Biochemist: The target is a MoaD/ThiS family protein from Actinomycetota: MKVKLRNPDRLLEISGPRTVTALLNQLEVVSEGVLVIRDATLLTRDERLGPDDEIEIRPVLSGGSHPAGDGR

The starting antibody Fv, numbered sequentially along each chain, is: VH: EVQLVESGGGLVQPGGSLRLSCAASGFSVSSYSMHWVRQAPGKGLEWVAGIKISRGIRYYADSVKGRFTISADTSKNTAYLQMNSLRAEDTAVYYCARADFWKSRAFDYWGQGTLVTVSS VL: DIQMTQSPSSLSASVGDRVTITCRASQFVDSDYLAWYQQKPGKAPKLLIYGASNLESGVPSRFSGSGSGTDFTLTISSLQPEDFATYYCQQTKPYLPTFGQGTKVEIK

Co-folded model of the target and the binder:
Amino acid sequence: MKVKLRNPDRLLEISGPRTVTALLNQLEVVSEGVLVIRDATLLTRDERLGPDDEIEIRPVLSGGSHPAGDGR
Amino acid sequence: EVQLVESGGGLVQPGGSLRLSCAASGFSVSSYSMHWVRQAPGKGLEWVAGIKISRGIRYYADSVKGRFTISADTSKNTAYLQMNSLRAEDTAVYYCARADFWKSRAFDYWGQGTLVTVSS
Amino acid sequence: DIQMTQSPSSLSASVGDRVTITCRASQFVDSDYLAWYQQKPGKAPKLLIYGASNLESGVPSRFSGSGSGTDFTLTISSLQPEDFATYYCQQTKPYLPTFGQGTKVEIK
């Protein structure tokens, strides 16, 4: 799957993770601090991932784009 | 080298049909989203349709929804635009393009275009 | 639907001039989803800028992009004769990408 992270920018082609949780664990990313997006749709931590998925991971900004305390 | 070659344009009467082809080389169409963009004579660019084969997703501009169908054949590395119920306002040069996820789905390669003329 | 409105619709400038083209979205556009294209007469469009500010490979450094939210800018720092073209912005959000109406740049 293709994975694009912002802040810092990382472009990764990876295989193995089958859920959002597994992906974030492999990347050593704290799940509460990020949004996970596939095809402009926010994914939950239980969402299944495929080998051809295109995933964007971006930080939840302080005082910014999203409500604190609800990462769903 | 990446190349996109459109074909199948021509003159057709209103209510008629055409099938456009976009033959790709230098990449697999299954690894990108493929798009059709049209340009009426002397006018700007209008996005028409897109396909993400690996996701099974097809999407259309409202102006063509229900009349046009985008598809692809991975064994021929070719995307298609089936155009039915053609109208005079569909007259345009039709480009195919690929969208690159690493470039935030910008269209990084375009074909040369094929002319569709819808006229009585 | 996100409408993209370019300004100006056309302009004339001399070689060496700084040219600025603006693109305004009808609603918020994440800067990652903003691209610029150049189209010369009789040719297909060519990608110049992706992600609002990233220069496509092989594009001269006199081209630059900036902006966020609803307001985006393409700048040509020193206009060259080969820059006679029409320029388009595009929001690249999946499912319904849309183009601006274009800006024609003419060399005096």
């Amino acid at each position: 799957m293709k994975v694009k992270l912002r802040n810092p920018d990382r472009l990764l082609e990876i295989s193995g993770p089958r859920t959002v949780t597994a992906l974030l664990n492999q990347l050593e990313v704290v799940s509460e601090g990020v949004l996970v997006i596939r095809d402009a749709t926010l994914l939950t931590r239980d969402e299944r991932l495929g080998p051809d998925d295109e995933i964007e991971i971006r930080p939840v900004l302080s005082g910014g784009s999203h409500p604190a305390g609800d990462g769903r | 080298e990446v190349q996109l070659v459109e074909s199948g344009g021509g003159l057709v009467q209103p209510g008629g049909s055409l099938r456009l082809s976009c033959a790709a080389s230098g990449f697999s169409v299954s690894s990108y989203s493929m798009h059709w963009v049209r340009q009426a004579p002397g006018k700007g660019l209008e996005w028409v349709a897109g396909i993400k084969i690996s996701r099974g997703i097809r999407y259309y501009a409202d102006s063509v929804k229900g009349r046009f169908t985008i598809s692809a054949d991975t064994s021929k590395n070719t995307a298609y635009l089936q155009m039915n119920s053609l109208r005079a306002e569909d007259t345009a040069v039709y480009y195919c393009a690929r969208a690159d996820f690493w470039k935030s789905r910008a269209f990084d390669y375009w074909g040369q275009g094929t002319l569709v003329t819808v006229s009585s | 639907d996100i409408q993209m409105t370019q300004s100006p619709s056309s302009l004339s400038a001399s070689v060496g001039d700084r040219v600025t083209i603006t693109c305004r979205a009808s609603q918020f556009v994440d800067s990652d989803y903003l691209a610029w294209y150049q189209q010369k007469p009789g040719k297909a469009p060519k990608l110049l800028i992706y992600g609002a500010s990233n220069l496509e490979s092989g594009v001269p450094s006199r081209f630059s992009g900036s902006g966020s939210g609803t307001d985006f800018t393409l700048t040509i720092s020193s206009l060259q004769p080969e820059d006679f073209a029409t320029y388009y912005c595009q929001q690249t959000k999946p499912y319904l990408p849309t183009f601006g109406q274009g800006t024609k740049v003419e060399i005096k």

Structural biologist: Every structure and outcome we discuss is a computed prediction, not a measurement.

Biochemist: What happens with heavy-chain I57L and W102F together?

Structural biologist: The calculation favors them, and this variant becomes the current lead. In CDR-H2, I57 only grazes target D39, whereas leucine rests against it. In CDR-H3, the smaller ring at 102 keeps target K2 and L11 and trades V3 for L12. Heavy-chain F101 picks up target V3, and heavy-chain R105 gains a salt bridge to target E54. The fit may be closer, but neither mutation can be credited alone.

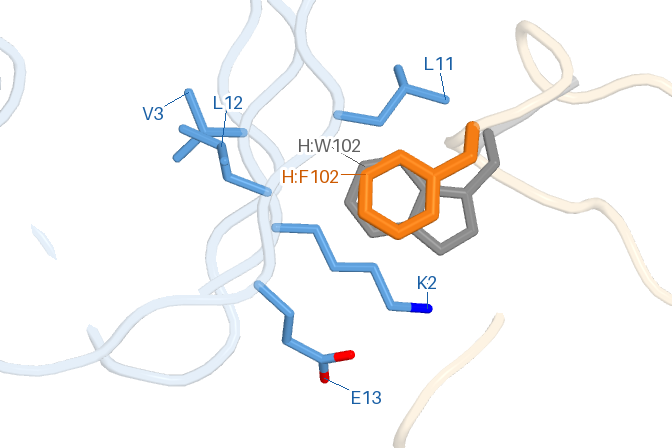
Heavy-chain W102F near target K2, V3, L11, L12 and E13, with the old side chain gray, the new one orange and target residues blue. Only one of the repeated predictions is pictured each time, with dashes for its possible hydrogen bonds; only those that persist from model to model count as bonds in the text.

Biochemist: How about heavy-chain I53P with F101W?

Structural biologist: That pair is strongly disfavored. I53, in CDR-H2, has no stable target contact, but F101 lies across target strand residues K2, V3, K4, E54, I55 and E56. The variant cannot be placed reliably on the target. Proline might distort its loop, or tryptophan might crowd the strands.

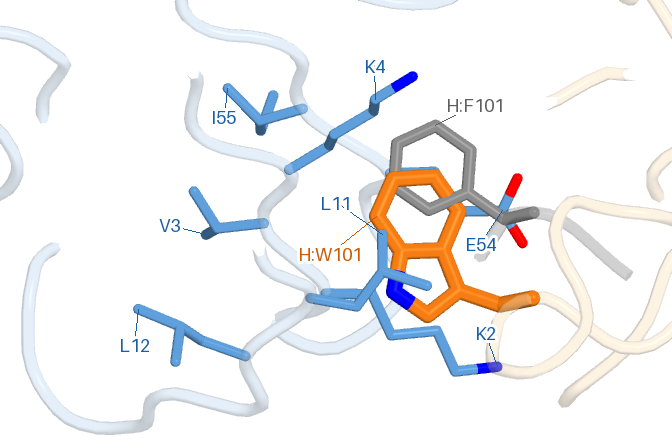
Heavy-chain F101W with target K2, V3, K4, L11, L12, E54 and I55.

Biochemist: And heavy-chain S31D with R55Q?

Structural biologist: The calculation strongly disfavors these too, leaving no trustworthy binding mode. In the current lead, S31 of CDR-H1 makes a backbone hydrogen bond to target K2, and R55 of CDR-H2 forms salt bridges with target D39 and D53. Both mutations make the antibody more negative near an acidic patch, a plausible cause.

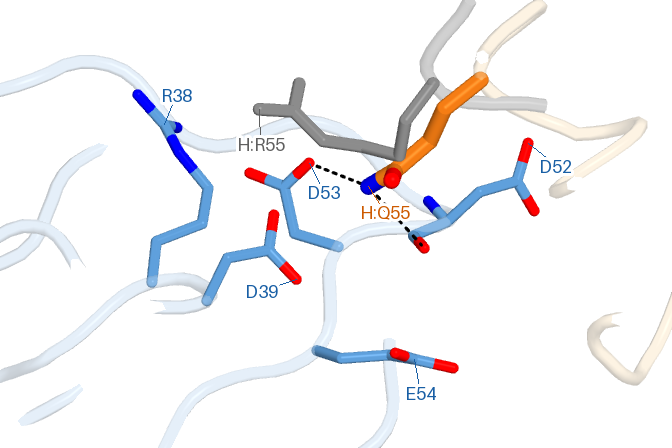
Heavy-chain R55Q with target R38, D39, D52, D53 and E54.

Biochemist: What does heavy-chain S104Q do in CDR-H3?

Structural biologist: It is disfavored. Glutamine hydrogen-bonds to target K4, as serine does, but other contacts shift. Despite a new hydrogen bond from heavy-chain S31 to target D52, salt bridges disappear between heavy-chain R55 and target D53, and between light-chain D30 and target R58. The longer side chain may nudge the antibody out of position.

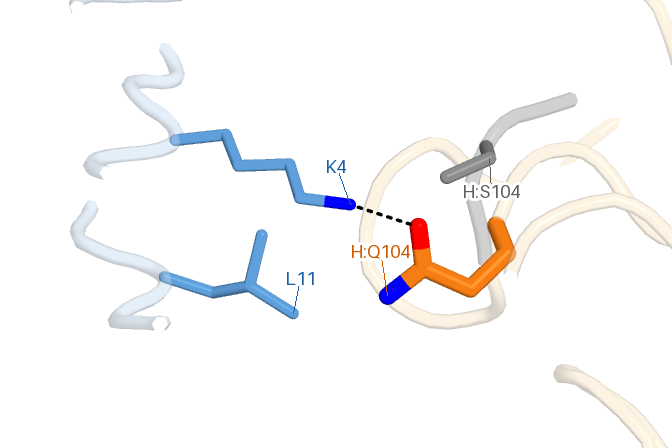
Heavy-chain S104Q beside target K4 and L11.

Biochemist: Suppose heavy-chain F102Y is paired with light-chain Y33F.

Structural biologist: The calculation disfavors that combination. Y102 still lies against target K2 and L11 and now hydrogen-bonds to the L12 backbone. In CDR-L1, removing the hydroxyl at 33 removes a hydrogen bond to target E56. The new bond may not repay the lost one, though the effects cannot be separated.

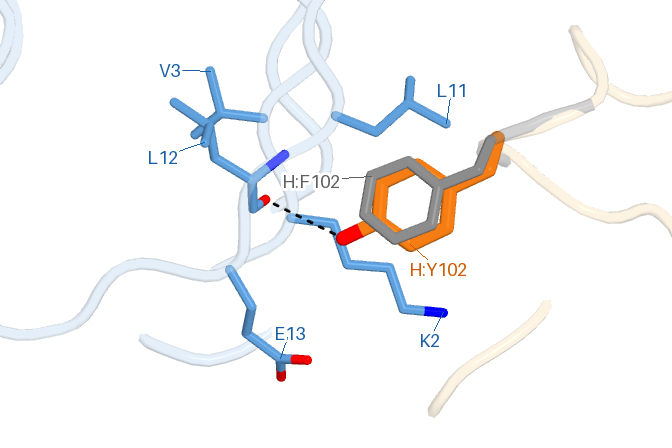
Heavy-chain F102Y with target K2, V3, L11, L12 and E13.

Biochemist: What about heavy-chain S33D with F101W?

Structural biologist: They are heavily disfavored, with no dependable model of the complex. S33, in CDR-H1, has no persistent contact to lose, but aspartate brings negative charge toward an acidic surface. The enlarged ring at 101 could also be responsible.

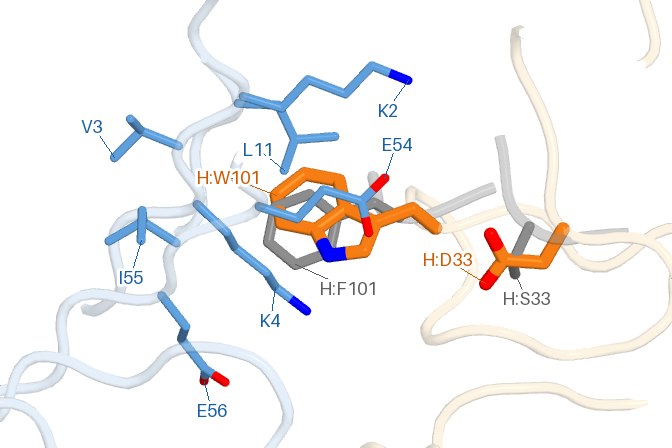
Heavy-chain S33D and F101W with target K2, V3, K4, L11, E54, I55 and E56.

Biochemist: And heavy-chain F101V alone?

Structural biologist: The calculation comes down strongly against it and finds no convincing placement. Valine is hydrophobic, but probably too short to span the target strands carrying K2 to K4 and E54 to E56, as the phenyl ring does.

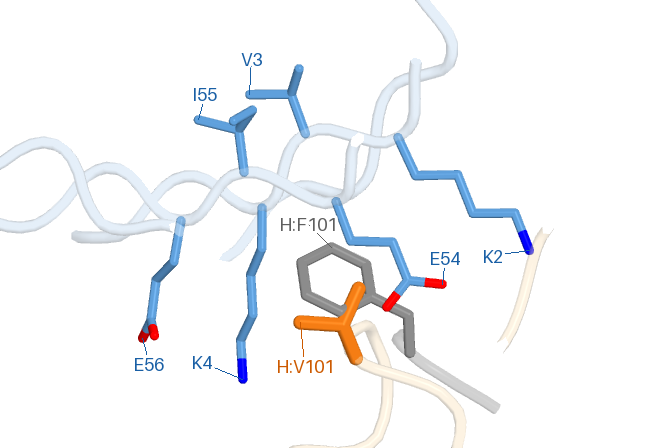
Heavy-chain F101V with target K2, V3, K4, E54, I55 and E56.

Biochemist: Then heavy-chain F101W by itself?

Structural biologist: Also strongly disfavored, again without a reliable pose. The site seems to select for shape, with phenylalanine fitting where the larger indole does not. This mutation could account for both earlier pairs containing it, so they say little about their partner mutations.

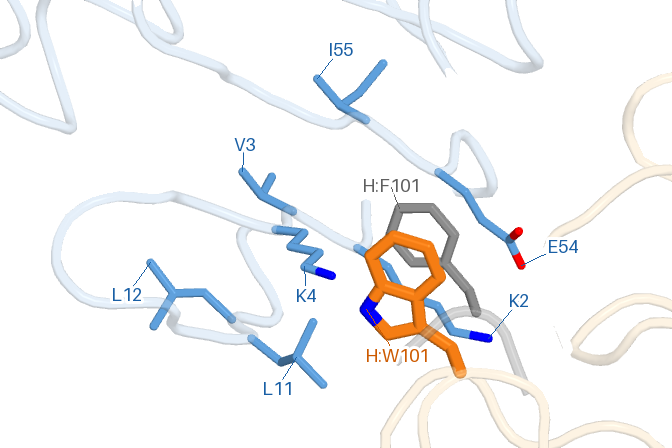
Heavy-chain F101W with target K2, V3, K4, L11, L12, E54 and I55.

Biochemist: How do heavy-chain K52R and light-chain D30Q fare?

Structural biologist: The calculation is about indifferent, so the current lead stays. In CDR-H2, arginine keeps lysine's salt bridge to target E54 and also reaches D39 and the D52 backbone. In CDR-L1, glutamine gives up aspartate's salt bridges to target R6 and R58. Heavy-chain R55 also loses target D53. Gains and losses may cancel.

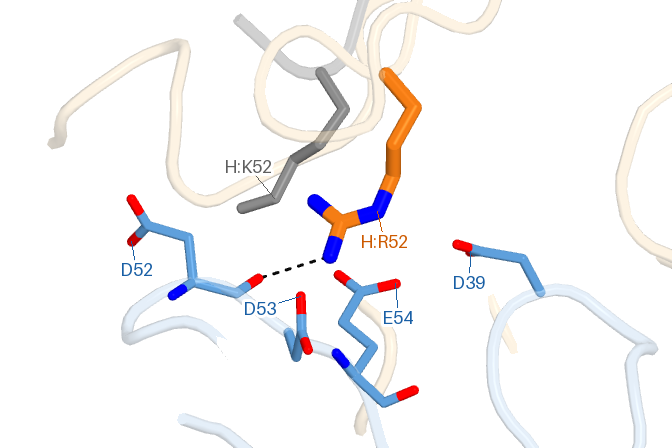
Heavy-chain K52R with target D39, D52, D53 and E54.

Biochemist: What about heavy-chain S104G?

Structural biologist: It is favored and becomes the current lead. The hydrogen bond to target K4 goes, along with some contacts elsewhere, while heavy-chain S31 and K52 gain hydrogen bonds to target D52. Since glutamine keeps the K4 bond and is disfavored, I infer that small size or backbone freedom matters more here.

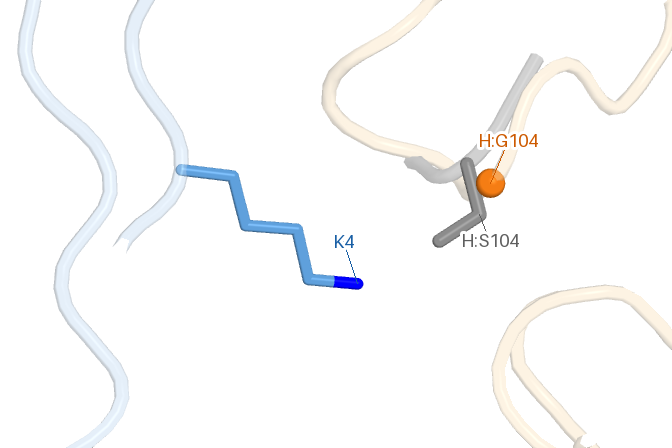
Heavy-chain S104G beside target K4.

Biochemist: Next, heavy-chain S33F with light-chain P97A?

Structural biologist: The calculation favors this pair, and both carry forward into the current lead. Unlike serine, F33 reaches target D39 and E54, but only lightly. Position 97, in CDR-L3, has no steady target contact before or after, and light-chain D30 loses its salt bridge to target R6. The contacts don't explain the gain.

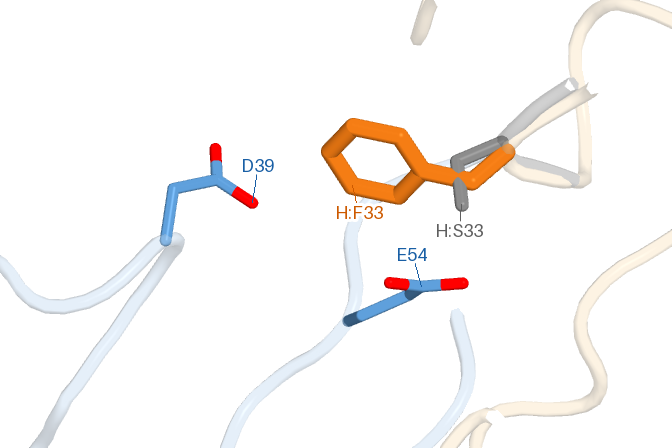
Heavy-chain S33F near target D39 and E54.

Biochemist: And heavy-chain F102G?

Structural biologist: That is disfavored. The ring covers target K2 and L11, whereas glycine merely brushes L11. Heavy-chain F101 now meets that leucine, but apparently cannot make up for the lost nonpolar surface.

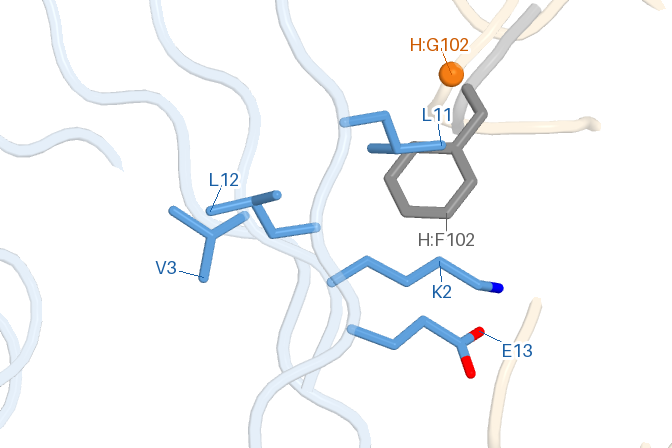
Heavy-chain F102G with target K2, V3, L11, L12 and E13.

Biochemist: What of heavy-chain I53P with R58I?

Structural biologist: The calculation strongly disfavors them. Neither CDR-H2 position makes lasting target contact, before or after. Elsewhere, heavy-chain Y32 gains a hydrogen bond to target K2, but heavy-chain S30 and R105 lose their links to target D52 and E54, respectively. I suspect an indirect effect on loop shape.

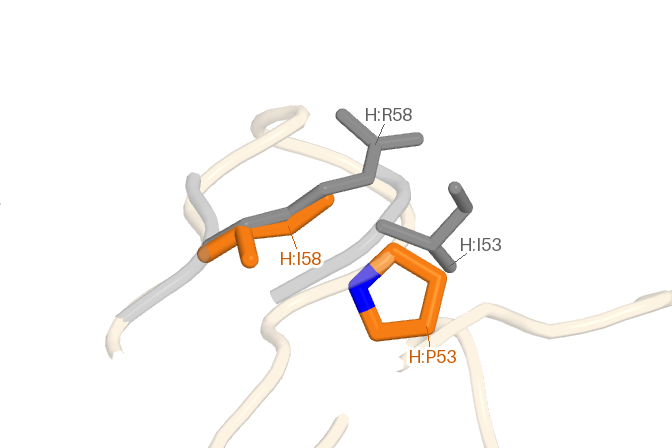
Heavy-chain I53P and R58I, with no target residue close enough to be drawn.

Biochemist: How about heavy-chain Y32G with light-chain Y95G?

Structural biologist: This variant is disfavored by a wide margin. Y32, in CDR-H1, leans on target K2. Y95, in CDR-L3, sits against target D39 and A40 and hydrogen-bonds to their backbone. The glycines keep none of this, and heavy-chain S30 and S31 lose target D52. Stripping both side chains probably removes too much support.

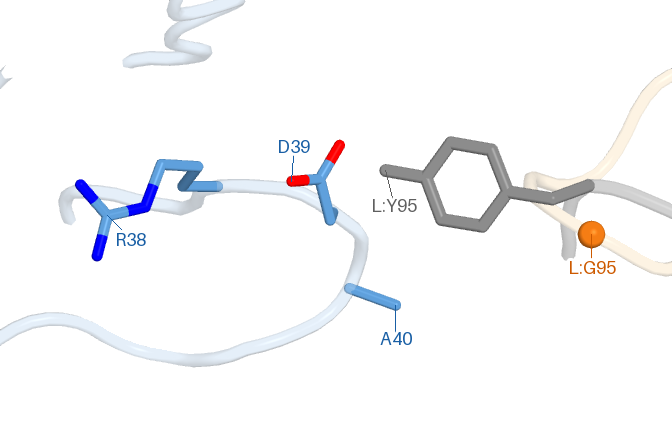
Light-chain Y95G with target R38, D39 and A40.

Biochemist: And heavy-chain R105K with light-chain Y95M?

Structural biologist: They are neither favored nor disfavored. In CDR-H3, lysine only skims target E54, where arginine forms a salt bridge. Methionine loses tyrosine's hydrogen bonds but stays against target D39. Those polar contacts look dispensable in this combination.

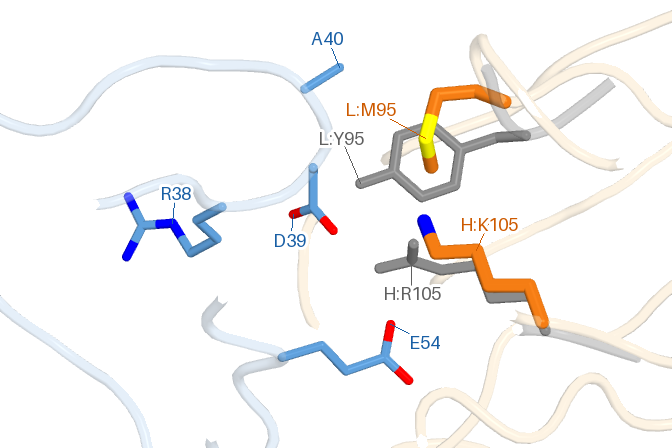
Light-chain Y95M and heavy-chain R105K with target R38, D39, A40 and E54.

Biochemist: What if light-chain Y95M comes with heavy-chain Y32S?

Structural biologist: The calculation again sees little difference. Serine only grazes target K2 and E54, while methionine covers target D39 and A40, and heavy-chain F33 settles against D39. Compared with the double glycine variant, this suggests that bulk at light-chain 95 matters, although heavy-chain 32 differs too.

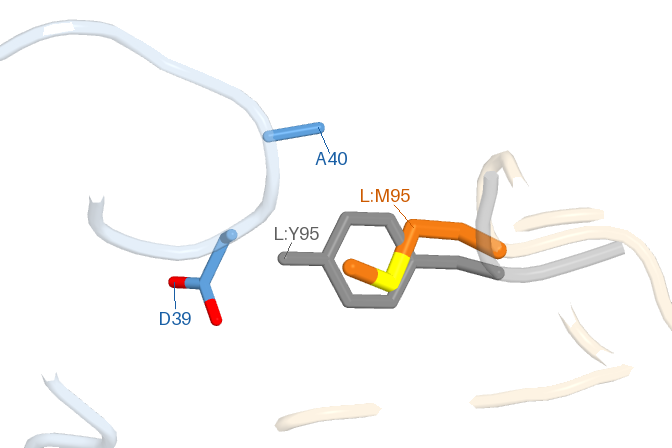
Light-chain Y95M near target D39 and A40, with the old binder laid onto the new pose.

Biochemist: What happens with heavy-chain F101H and light-chain Y33D?

Structural biologist: They are strongly disfavored, and no credible pose emerges. Histidine puts a smaller, more polar ring where F101 meets target K2, K4, E54 and I55. Aspartate replaces a tyrosine that now just brushes target E56, and could repel that glutamate. Either might be responsible.

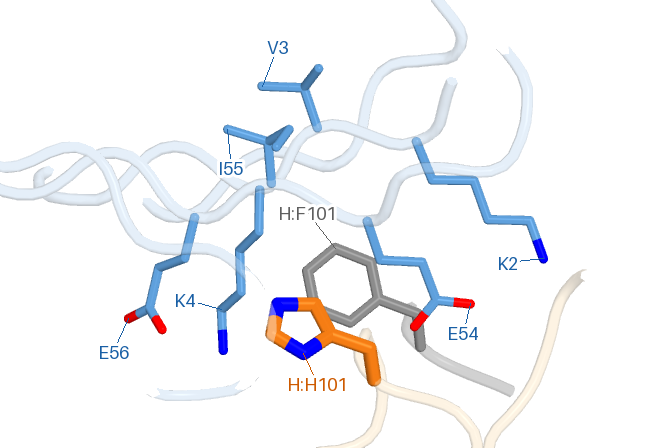
Heavy-chain F101H with target K2, V3, K4, E54, I55 and E56.

Biochemist: And heavy-chain L57K?

Structural biologist: The calculation has no real preference, so leucine stays. Lysine rests against target D39 just as leucine does, without forming a salt bridge. Its hydrocarbon portion presumably does the same job.

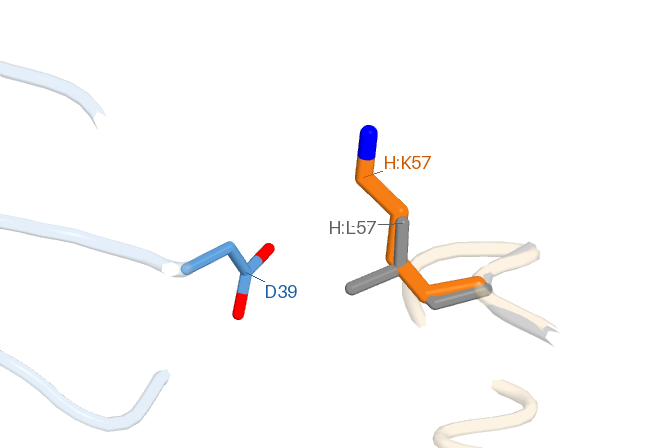
Heavy-chain L57K beside target D39.

Biochemist: Which design is best overall?

Structural biologist: The current lead, carrying heavy-chain S33F, I57L, W102F and S104G with light-chain P97A. The calculation strongly favors it over the start, though its predicted interface is only moderately confident.

Its sequence is: VH: EVQLVESGGGLVQPGGSLRLSCAASGFSVSSYFMHWVRQAPGKGLEWVAGIKISRGLRYYADSVKGRFTISADTSKNTAYLQMNSLRAEDTAVYYCARADFFKGRAFDYWGQGTLVTVSS VL: DIQMTQSPSSLSASVGDRVTITCRASQFVDSDYLAWYQQKPGKAPKLLIYGASNLESGVPSRFSGSGSGTDFTLTISSLQPEDFATYYCQQTKPYLATFGQGTKVEIK

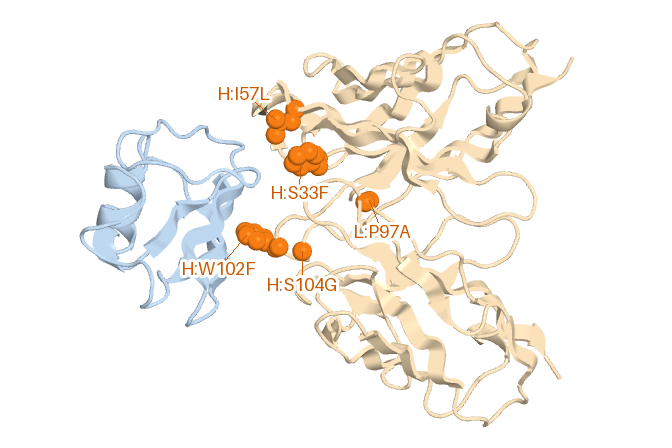
The whole final complex, with the target pale blue, the binder pale orange and side chains that differ from the start as orange spheres.

Biochemist: So what does this target want from a binder?

Structural biologist: The predictions favor phenylalanine at heavy-chain 101, across target K2, K4, E54 and I55, another at heavy-chain 102 against target K2 and L11, and glycine at heavy-chain 104. Target D39, D52 and E54 form an acidic patch, met by basic side chains at heavy-chain 52, 55 and 105 and by serines at heavy-chain 30 and 31. Target D39 and A40 appear to want a sizable neighbor at light-chain 95, either tyrosine or methionine.

The predictions argue against replacing heavy-chain F101, stripping heavy-chain F102 or lengthening heavy-chain 104. On weaker evidence from paired mutations, they also discourage proline at heavy-chain 53, glycine at both heavy-chain 32 and light-chain 95, and added negative charge near the target's acidic residues.